Designing a nanobody against a Sphingomonadales HTH myb-type domain protein

The chemical problem at this site is a mostly helical surface where greasy side chains sit beside acidic ones. Covering nonpolar groups is generally favorable, but taking water away from a carboxylate is costly unless it gets a polar partner in return. The target is an HTH myb-type domain-containing protein from Sphingomonadales, and the binder is a 121-residue nanobody. All structures here are computer models, and every outcome is a prediction drawn from them, not a measurement.

Target sequence: MNTETAPKEAVRKARKYCVAQKARDDRLLRCLRILEAAADEGKECPTNAYLADMLGYAAPNMASGVVSLLETMGFIKVQRGRRNRVVTIVKTGSRTAGTVTSRKPGDWTEDQDAILMDGLAEGVGFTEIGRIVHKSKHACISRFNKLAAEMGEQAI

Starting nanobody: EVQLVESGGGLVQAGGSLRLSCAASGRTYRILAMGWFRQAPGKERTFVARILFGTGKTYYADSVKGRFTISRDNAKNTVYLQMNSLKPEDTAIYYCAAKTPASGLNEYDYWGQGTQVTVSS

Numbering runs sequentially along each chain, without an antibody scheme. Every mutation is in the nanobody, and each mutant is built on and compared with the current lead. Initially that is the starting design, which the modelling cannot place reliably on the target.

With tyrosine in place of Gly54 in CDR2, the modelled interaction gets stronger. Glycine has no side chain to offer, whereas the new ring lies against the target's Asp113, Ala114 and Met117. A broad aromatic face suits alanine and methionine, and plausibly gives the loop somewhere to settle. This mutant becomes the current lead.

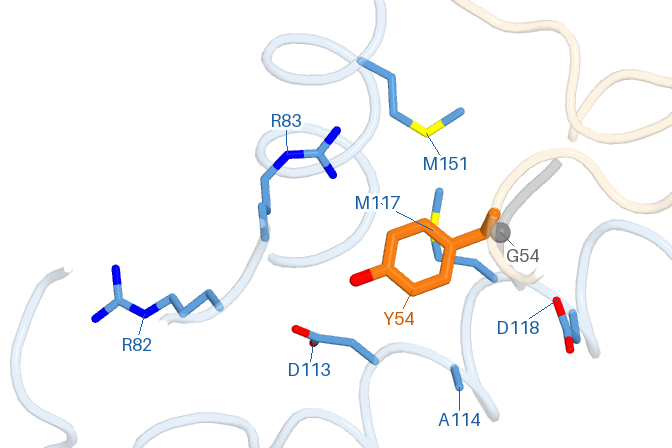
Tyrosine (orange) in place of Gly54 (gray, old binder overlaid on the new pose), with target residues in blue, including Asp113, Ala114 and Met117. These views use one predicted model apiece and draw its polar contacts as dashes; the text goes by what most predictions agree on, which may be fewer bonds.

Tyrosine in place of Arg30 in CDR1, together with threonine in place of Leu105 in CDR3, leaves computed binding about level. Tyr30 keeps arginine's contact with the target's Phe144, adds Ala148 and hydrogen bonds to Asn145. Thr105 only grazes target Gly123, where leucine also brushed Glu122, and the nanobody sits differently. The added contacts bring no net gain, and neither mutation is kept.

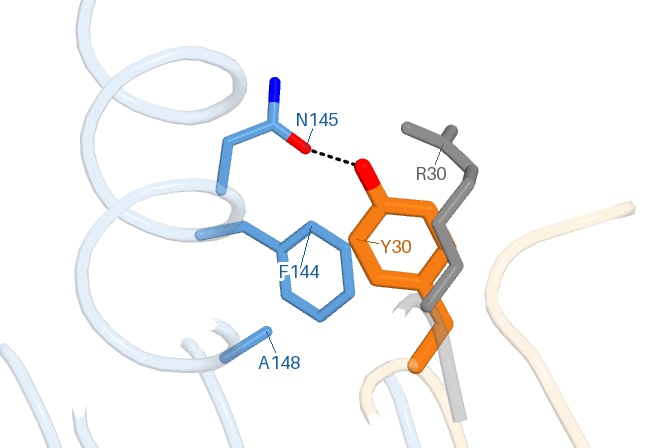
Tyrosine in place of Arg30, with target Phe144, Asn145 and Ala148.

A mutant with arginine in place of Leu52 in CDR2 and serine in place of Gly104 in CDR3 ranks far lower. Leu52 rests against the target's Asp118 and Glu122, and Gly104 skims Gly123, but the mutant has no dependable placement. Arginine looks attractive beside two acids, yet it may not fit there, or serine may disturb a turn that needs glycine. The effects cannot be separated, and both mutations are dropped.

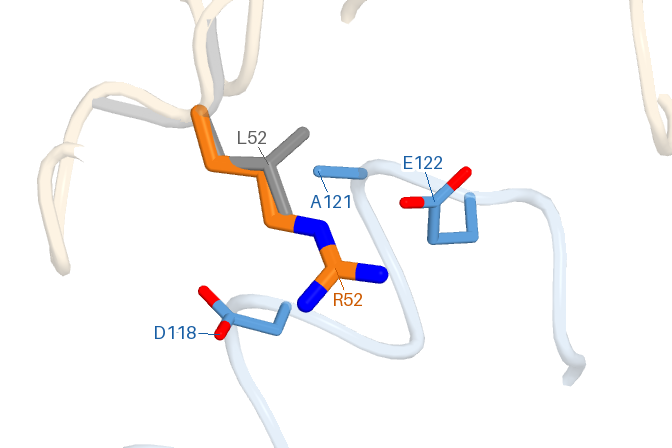
Arginine in place of Leu52, overlaid on the earlier pose, with target Asp118, Ala121 and Glu122.

Isoleucine in place of Arg30, on its own, raises computed binding. The nanobody repositions, and this CDR1 residue trades the target's Phe144 for Ala148 and Met151. A compact hydrocarbon probably suits that nonpolar stretch of helix better than a long, charged side chain does. Ile30 joins Tyr54 in the current lead.

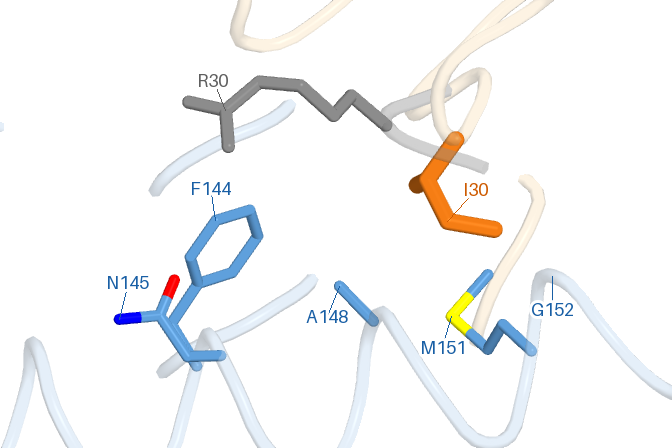
Isoleucine in place of Arg30, with target residues including Phe144, Ala148 and Met151.

Phenylalanine in place of Gly56 in CDR2 makes little difference to the ranking. The glycine has no consistent partner, while the ring reaches the target's Ala58, Ala59 and Met62. These contacts look chemically reasonable and do not explain the flat result. Gly56 stays.

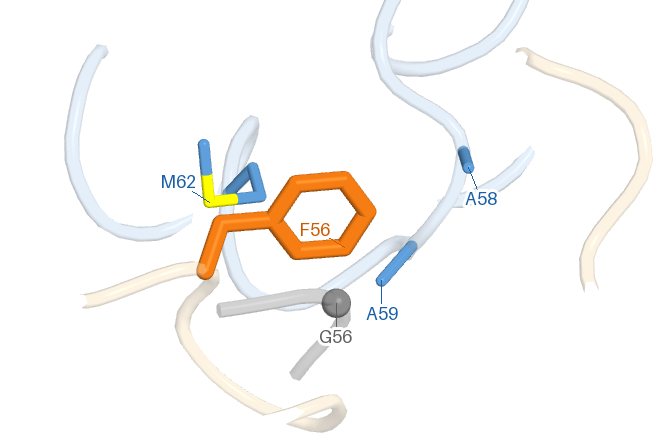
Phenylalanine in place of Gly56, with target Ala58, Ala59 and Met62.

In CDR3, proline in place of Ala102, threonine in place of Ser103, glycine in place of Leu105 and proline in place of Asn106 together strengthen the modelled interaction. Thr103 meets the target's Leu120, where serine had no lasting contact, while position 102 remains unengaged. Position 105 gives up its packing and backbone hydrogen bond with target Gly123, retaining only a light touch. Pro106 skims Glu122 as well as the Gly123 that asparagine brushed. Prolines restrict a backbone and glycine permits tight turns, so a better loop shape may be responsible, though no single mutation can be credited. All four carry forward.

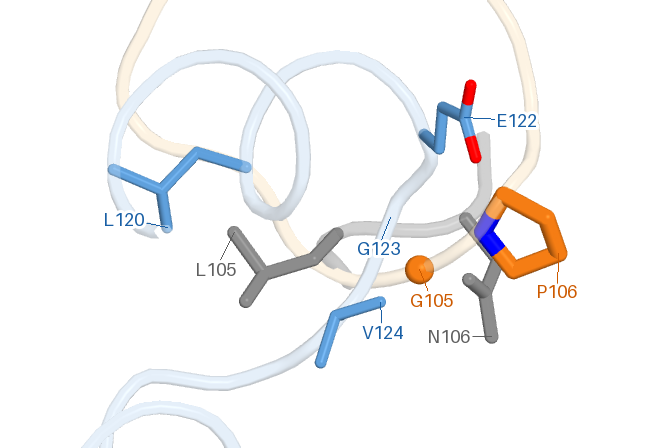
Glycine in place of Leu105 and proline in place of Asn106, with target Leu120, Glu122, Gly123 and Val124.

With glutamine in place of Phe53 in CDR2 and lysine in place of Pro101 in CDR3, computed binding goes up. Neither new residue holds onto the target, although Phe53 had brushed its Ala59 and Pro101 had leaned on its Phe144. The nanobody's Asn74 also loses target Ala58. However, Pro102 now nestles against the target's Leu120, Phe126 and Phe144, a good setting for its nonpolar ring. The benefit thus appears indirect, perhaps from a rearranged CDR3, and both mutations enter the current lead.

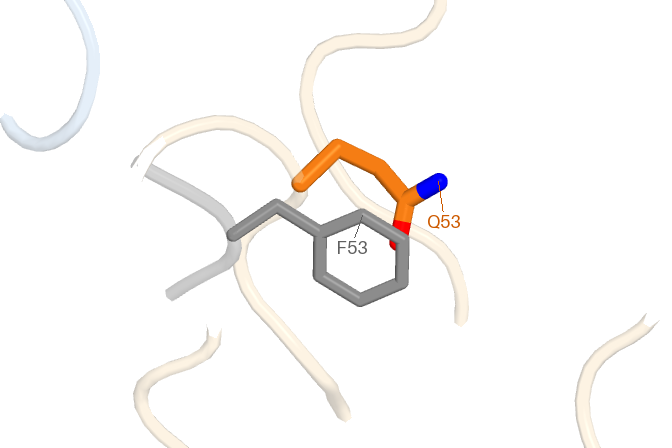
Glutamine in place of Phe53, with no target residue near enough to draw.

Phenylalanine in place of Tyr54 ranks about the same. In the current lead, this CDR2 tyrosine covers the target's Asp113, Ala114, Met117 and Met151. Phenylalanine keeps them all and adds Leu147, suggesting that the ring does the work and the hydroxyl is dispensable. Tyr54 is retained.

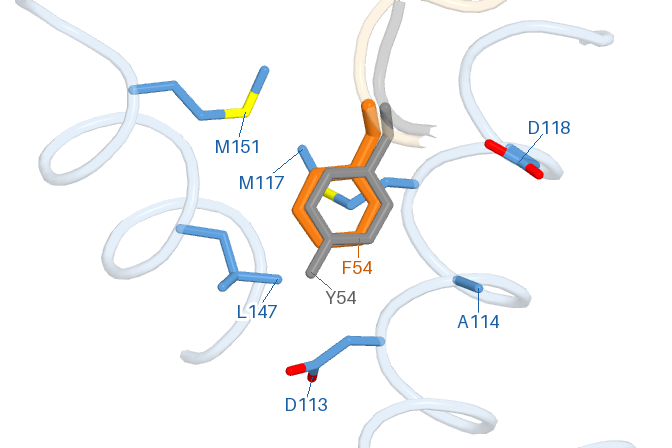
Phenylalanine in place of Tyr54, with target residues including Ala114, Met117, Leu147 and Met151.

Alanine in place of Tyr54 weakens the modelled interaction. The methyl group still reaches the target's Met117, but Asp113, Ala114 and Met151 are lost. Taken with the glycine and phenylalanine results, this points to a need for a large ring that spans the patch. The current lead is unchanged.

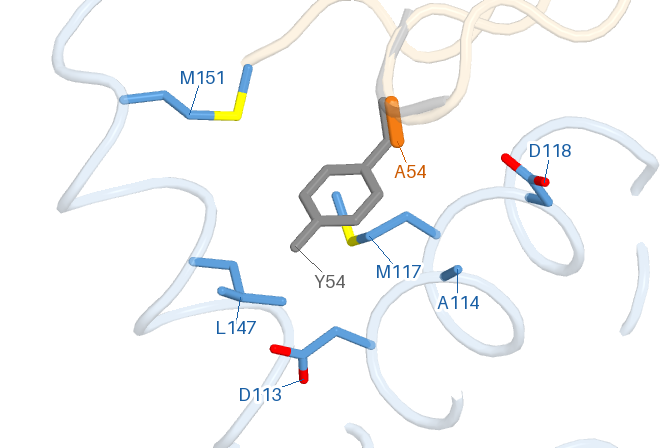
Alanine in place of Tyr54, with target residues including Asp113, Ala114, Met117 and Met151.

Combining phenylalanine in place of Gly26 and tyrosine in place of Leu32 in CDR1 with isoleucine in place of Leu52 and leucine in place of Tyr59 in CDR2 sends computed binding sharply down. No reliable complex emerges. In the current lead, Leu32 fits against the target's Leu120 and Ala121 and Leu52 against Asp118 and Glu122, while Gly26 has no regular partner and Tyr59 just brushes Glu122. Crowding by tyrosine at 32 is one possible cause, but it is not isolated. None of these is kept.

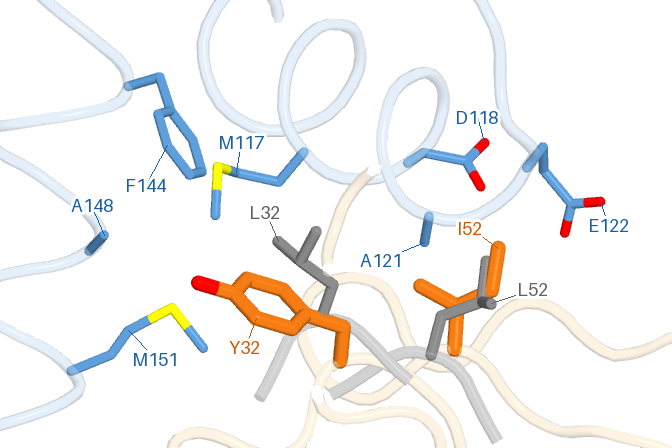
Tyrosine in place of Leu32 and isoleucine in place of Leu52, with target residues including Asp118, Ala121 and Glu122.

Valine in place of Leu32, tryptophan in place of Arg50, phenylalanine in place of Tyr54 and phenylalanine in place of Tyr59 give a mutant that ranks much lower. It has no trustworthy docking position. Tryptophan cannot reproduce the salt bridge from Arg50 in CDR2 to the target's Glu122, and valine may be too short for Leu32's contacts with Leu120 and Ala121. These are the likelier culprits, since Phe54 is tolerated alone and Tyr59 hardly engages Glu122. The set is discarded.

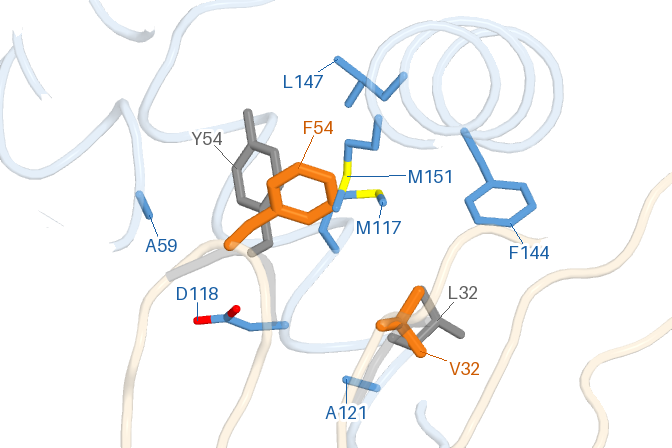
Phenylalanine in place of Tyr54 and valine in place of Leu32, overlaid on the earlier pose, with target residues including Met117, Ala121 and Met151.

The modelled interaction gets weaker with tyrosine in place of Arg50 and isoleucine in place of Leu52 in CDR2, plus methionine in place of Lys99 and arginine in place of Gly105 in CDR3. The salt bridge to target Glu122 dwindles to a glancing contact. Ile52 keeps the target's Asp118 and Glu122 and adds Ala121, Met99 meets Ala121 as lysine did, and position 105 still only skims Gly123. As the nanobody shifts, its Pro106 settles against Gly123 and its Thr103 leaves target Phe126, its partner in the current lead. Losing the charge pair is a plausible cause, though not the only one. The current lead stands.

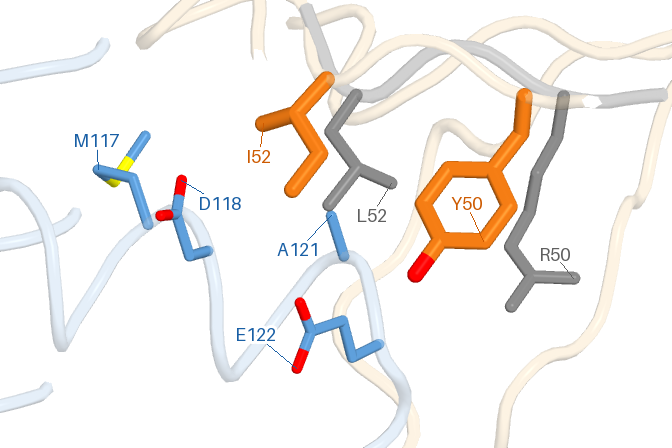
Isoleucine in place of Leu52 and tyrosine in place of Arg50, with target Met117, Asp118, Ala121 and Glu122.

For valine in place of Ile31 in CDR1 and asparagine in place of Thr55 in CDR2, computed binding goes down. Position 31 exchanges a faint contact with the target's Met151 for packing against Ile156. Asn55 preserves threonine's hydrogen bond to target Asp118 but loses its snug fit against Ala114 and Asp118. Elsewhere, the nanobody's Gly105 gains a backbone hydrogen bond to target Gly123, while Thr103 loses Phe126. The lost packing may outweigh the gains, and neither mutation is adopted.

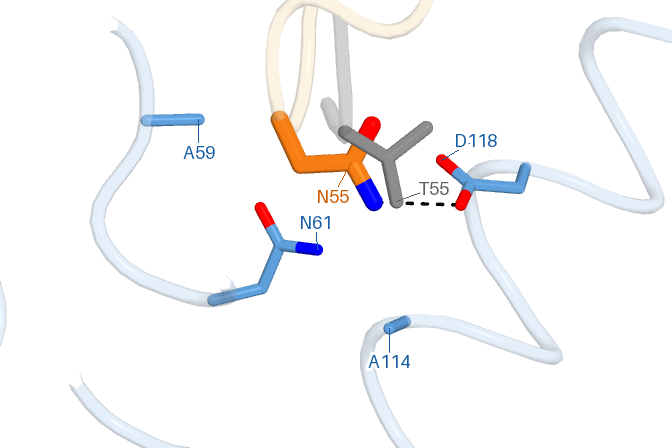
Asparagine in place of Thr55, with target residues including Ala114 and Asp118.

Lysine in place of Arg27 in CDR1 leaves the ranking essentially where it is. Both side chains are positive and neither makes a persistent target contact, so the interface probably sees little difference. Arg27 remains.

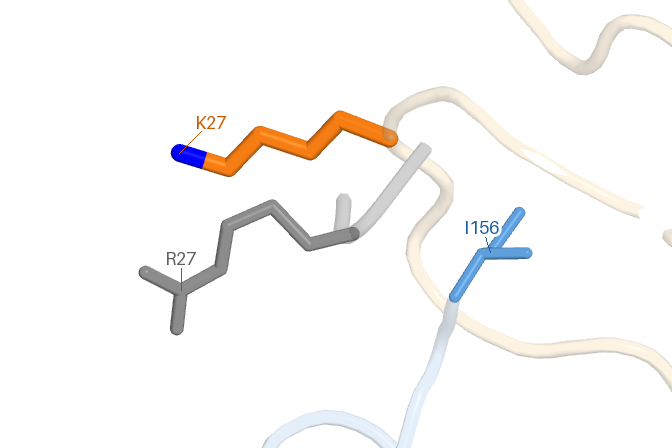
Lysine in place of Arg27, with target Ile156.

Computed binding holds steady with glycine in place of Tyr59 in CDR2. Removing the side chain costs only a marginal contact with the target's Glu122, which suggests that this ring contributes little. The current lead keeps its tyrosine.

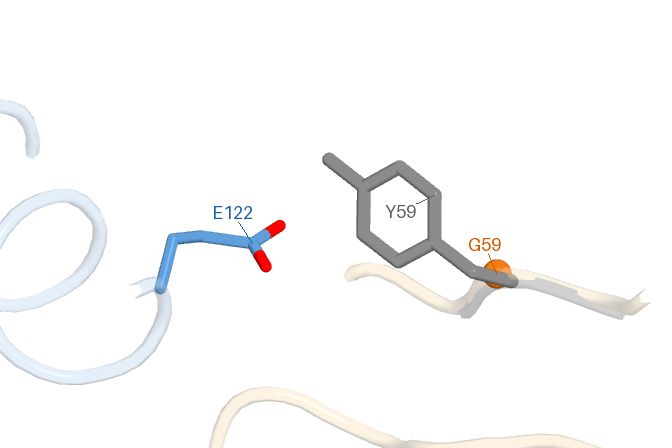
Glycine in place of Tyr59, with target Glu122.

Alanine in place of Tyr59 ranks roughly level with the current lead. It too lets go of the target's Glu122 without finding another partner, supporting the view that this position is peripheral. It is not carried forward.

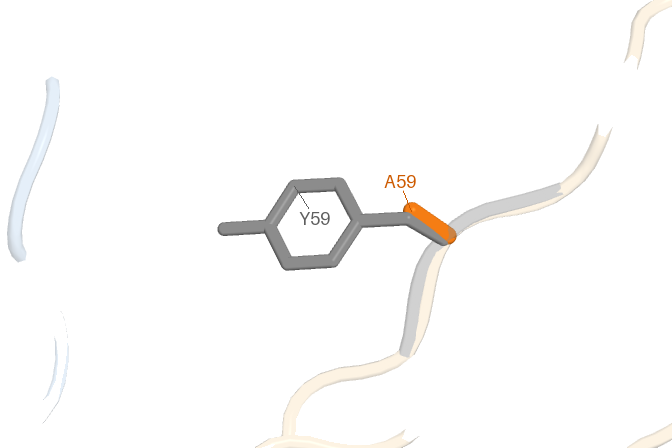
Alanine in place of Tyr59, with the old binder overlaid on the new pose and no target residue near enough to draw.

With leucine in place of Ile30 and asparagine in place of Tyr54, the modelled interaction gets much weaker. Ile30 in the current lead spans the target's Phe144, Ala148 and Met151, but leucine holds none of them. Asn54, small and polar, keeps only Met117. The nanobody moves, breaking its Thr55 contact with target Ala114 and its Thr103 contact with Phe126. Its Tyr29 picks up target Met151 and Gly152, and Gly105 forms a backbone hydrogen bond with Gly123, evidently without compensating. Losing the ring fits the Ala54 result, but leucine's share is unknown. Both mutations are rejected.

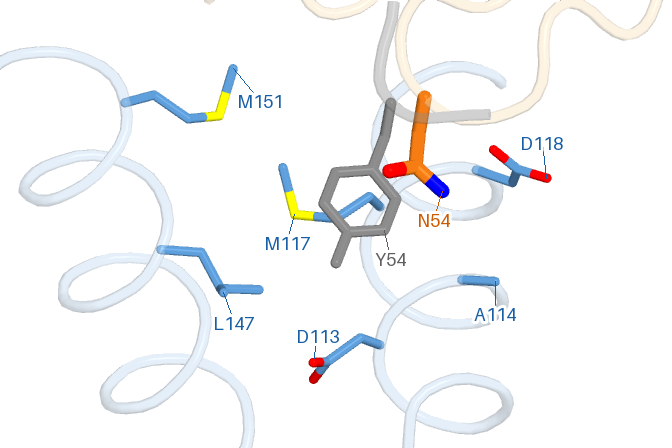
Asparagine in place of Tyr54, with target residues including Asp113, Ala114, Met117 and Met151.

The best design overall carries Ile30, Gln53, Tyr54, Lys101, Pro102, Thr103, Gly105 and Pro106. It ranks far above the start in predicted binding, and its interface is modelled with confidence.

Final nanobody: EVQLVESGGGLVQAGGSLRLSCAASGRTYIILAMGWFRQAPGKERTFVARILQYTGKTYYADSVKGRFTISRDNAKNTVYLQMNSLKPEDTAIYYCAAKTKPTGGPEYDYWGQGTQVTVSS

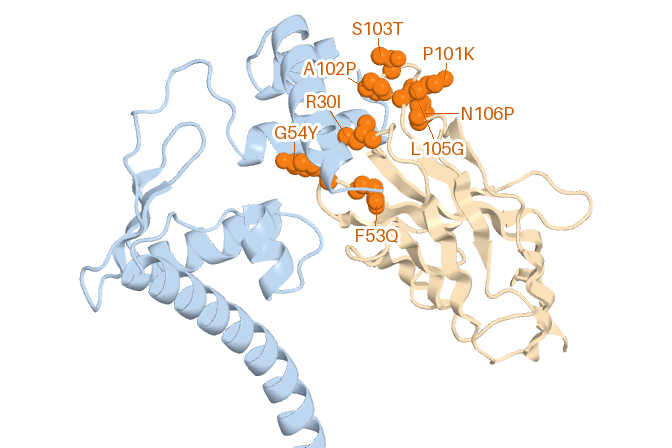
The final complex, with the target pale blue, the nanobody pale orange and side chains that differ from the start as orange spheres.

For this target, the predictions favor nonpolar coverage of its helices from all three CDRs. The clearest preferences are an aromatic ring at nanobody position 54, over target Ala114, Met117 and Met151, and isoleucine at 30, against Phe144, Ala148 and Met151. In CDR3, compact Pro102 meets the target's Leu120, Phe126 and Phe144, with Thr103 also on Phe126. The nanobody's Leu32 covers target Leu120 and Ala121, and its Lys99 lies against Ala121.

At the target's acids, the favored design pairs Arg50 with Glu122, uses Thr55 for both packing and a hydrogen bond to Asp118, and lays Leu52 against both. Evidence for these three, like that for Leu32 and CDR3, comes from combined mutations and is less certain. The predictions argue against small side chains at 54 and against combinations that replace Leu32, Arg50 or Leu52, while the changes tried alone at 27, 56 and 59 offer little in either direction.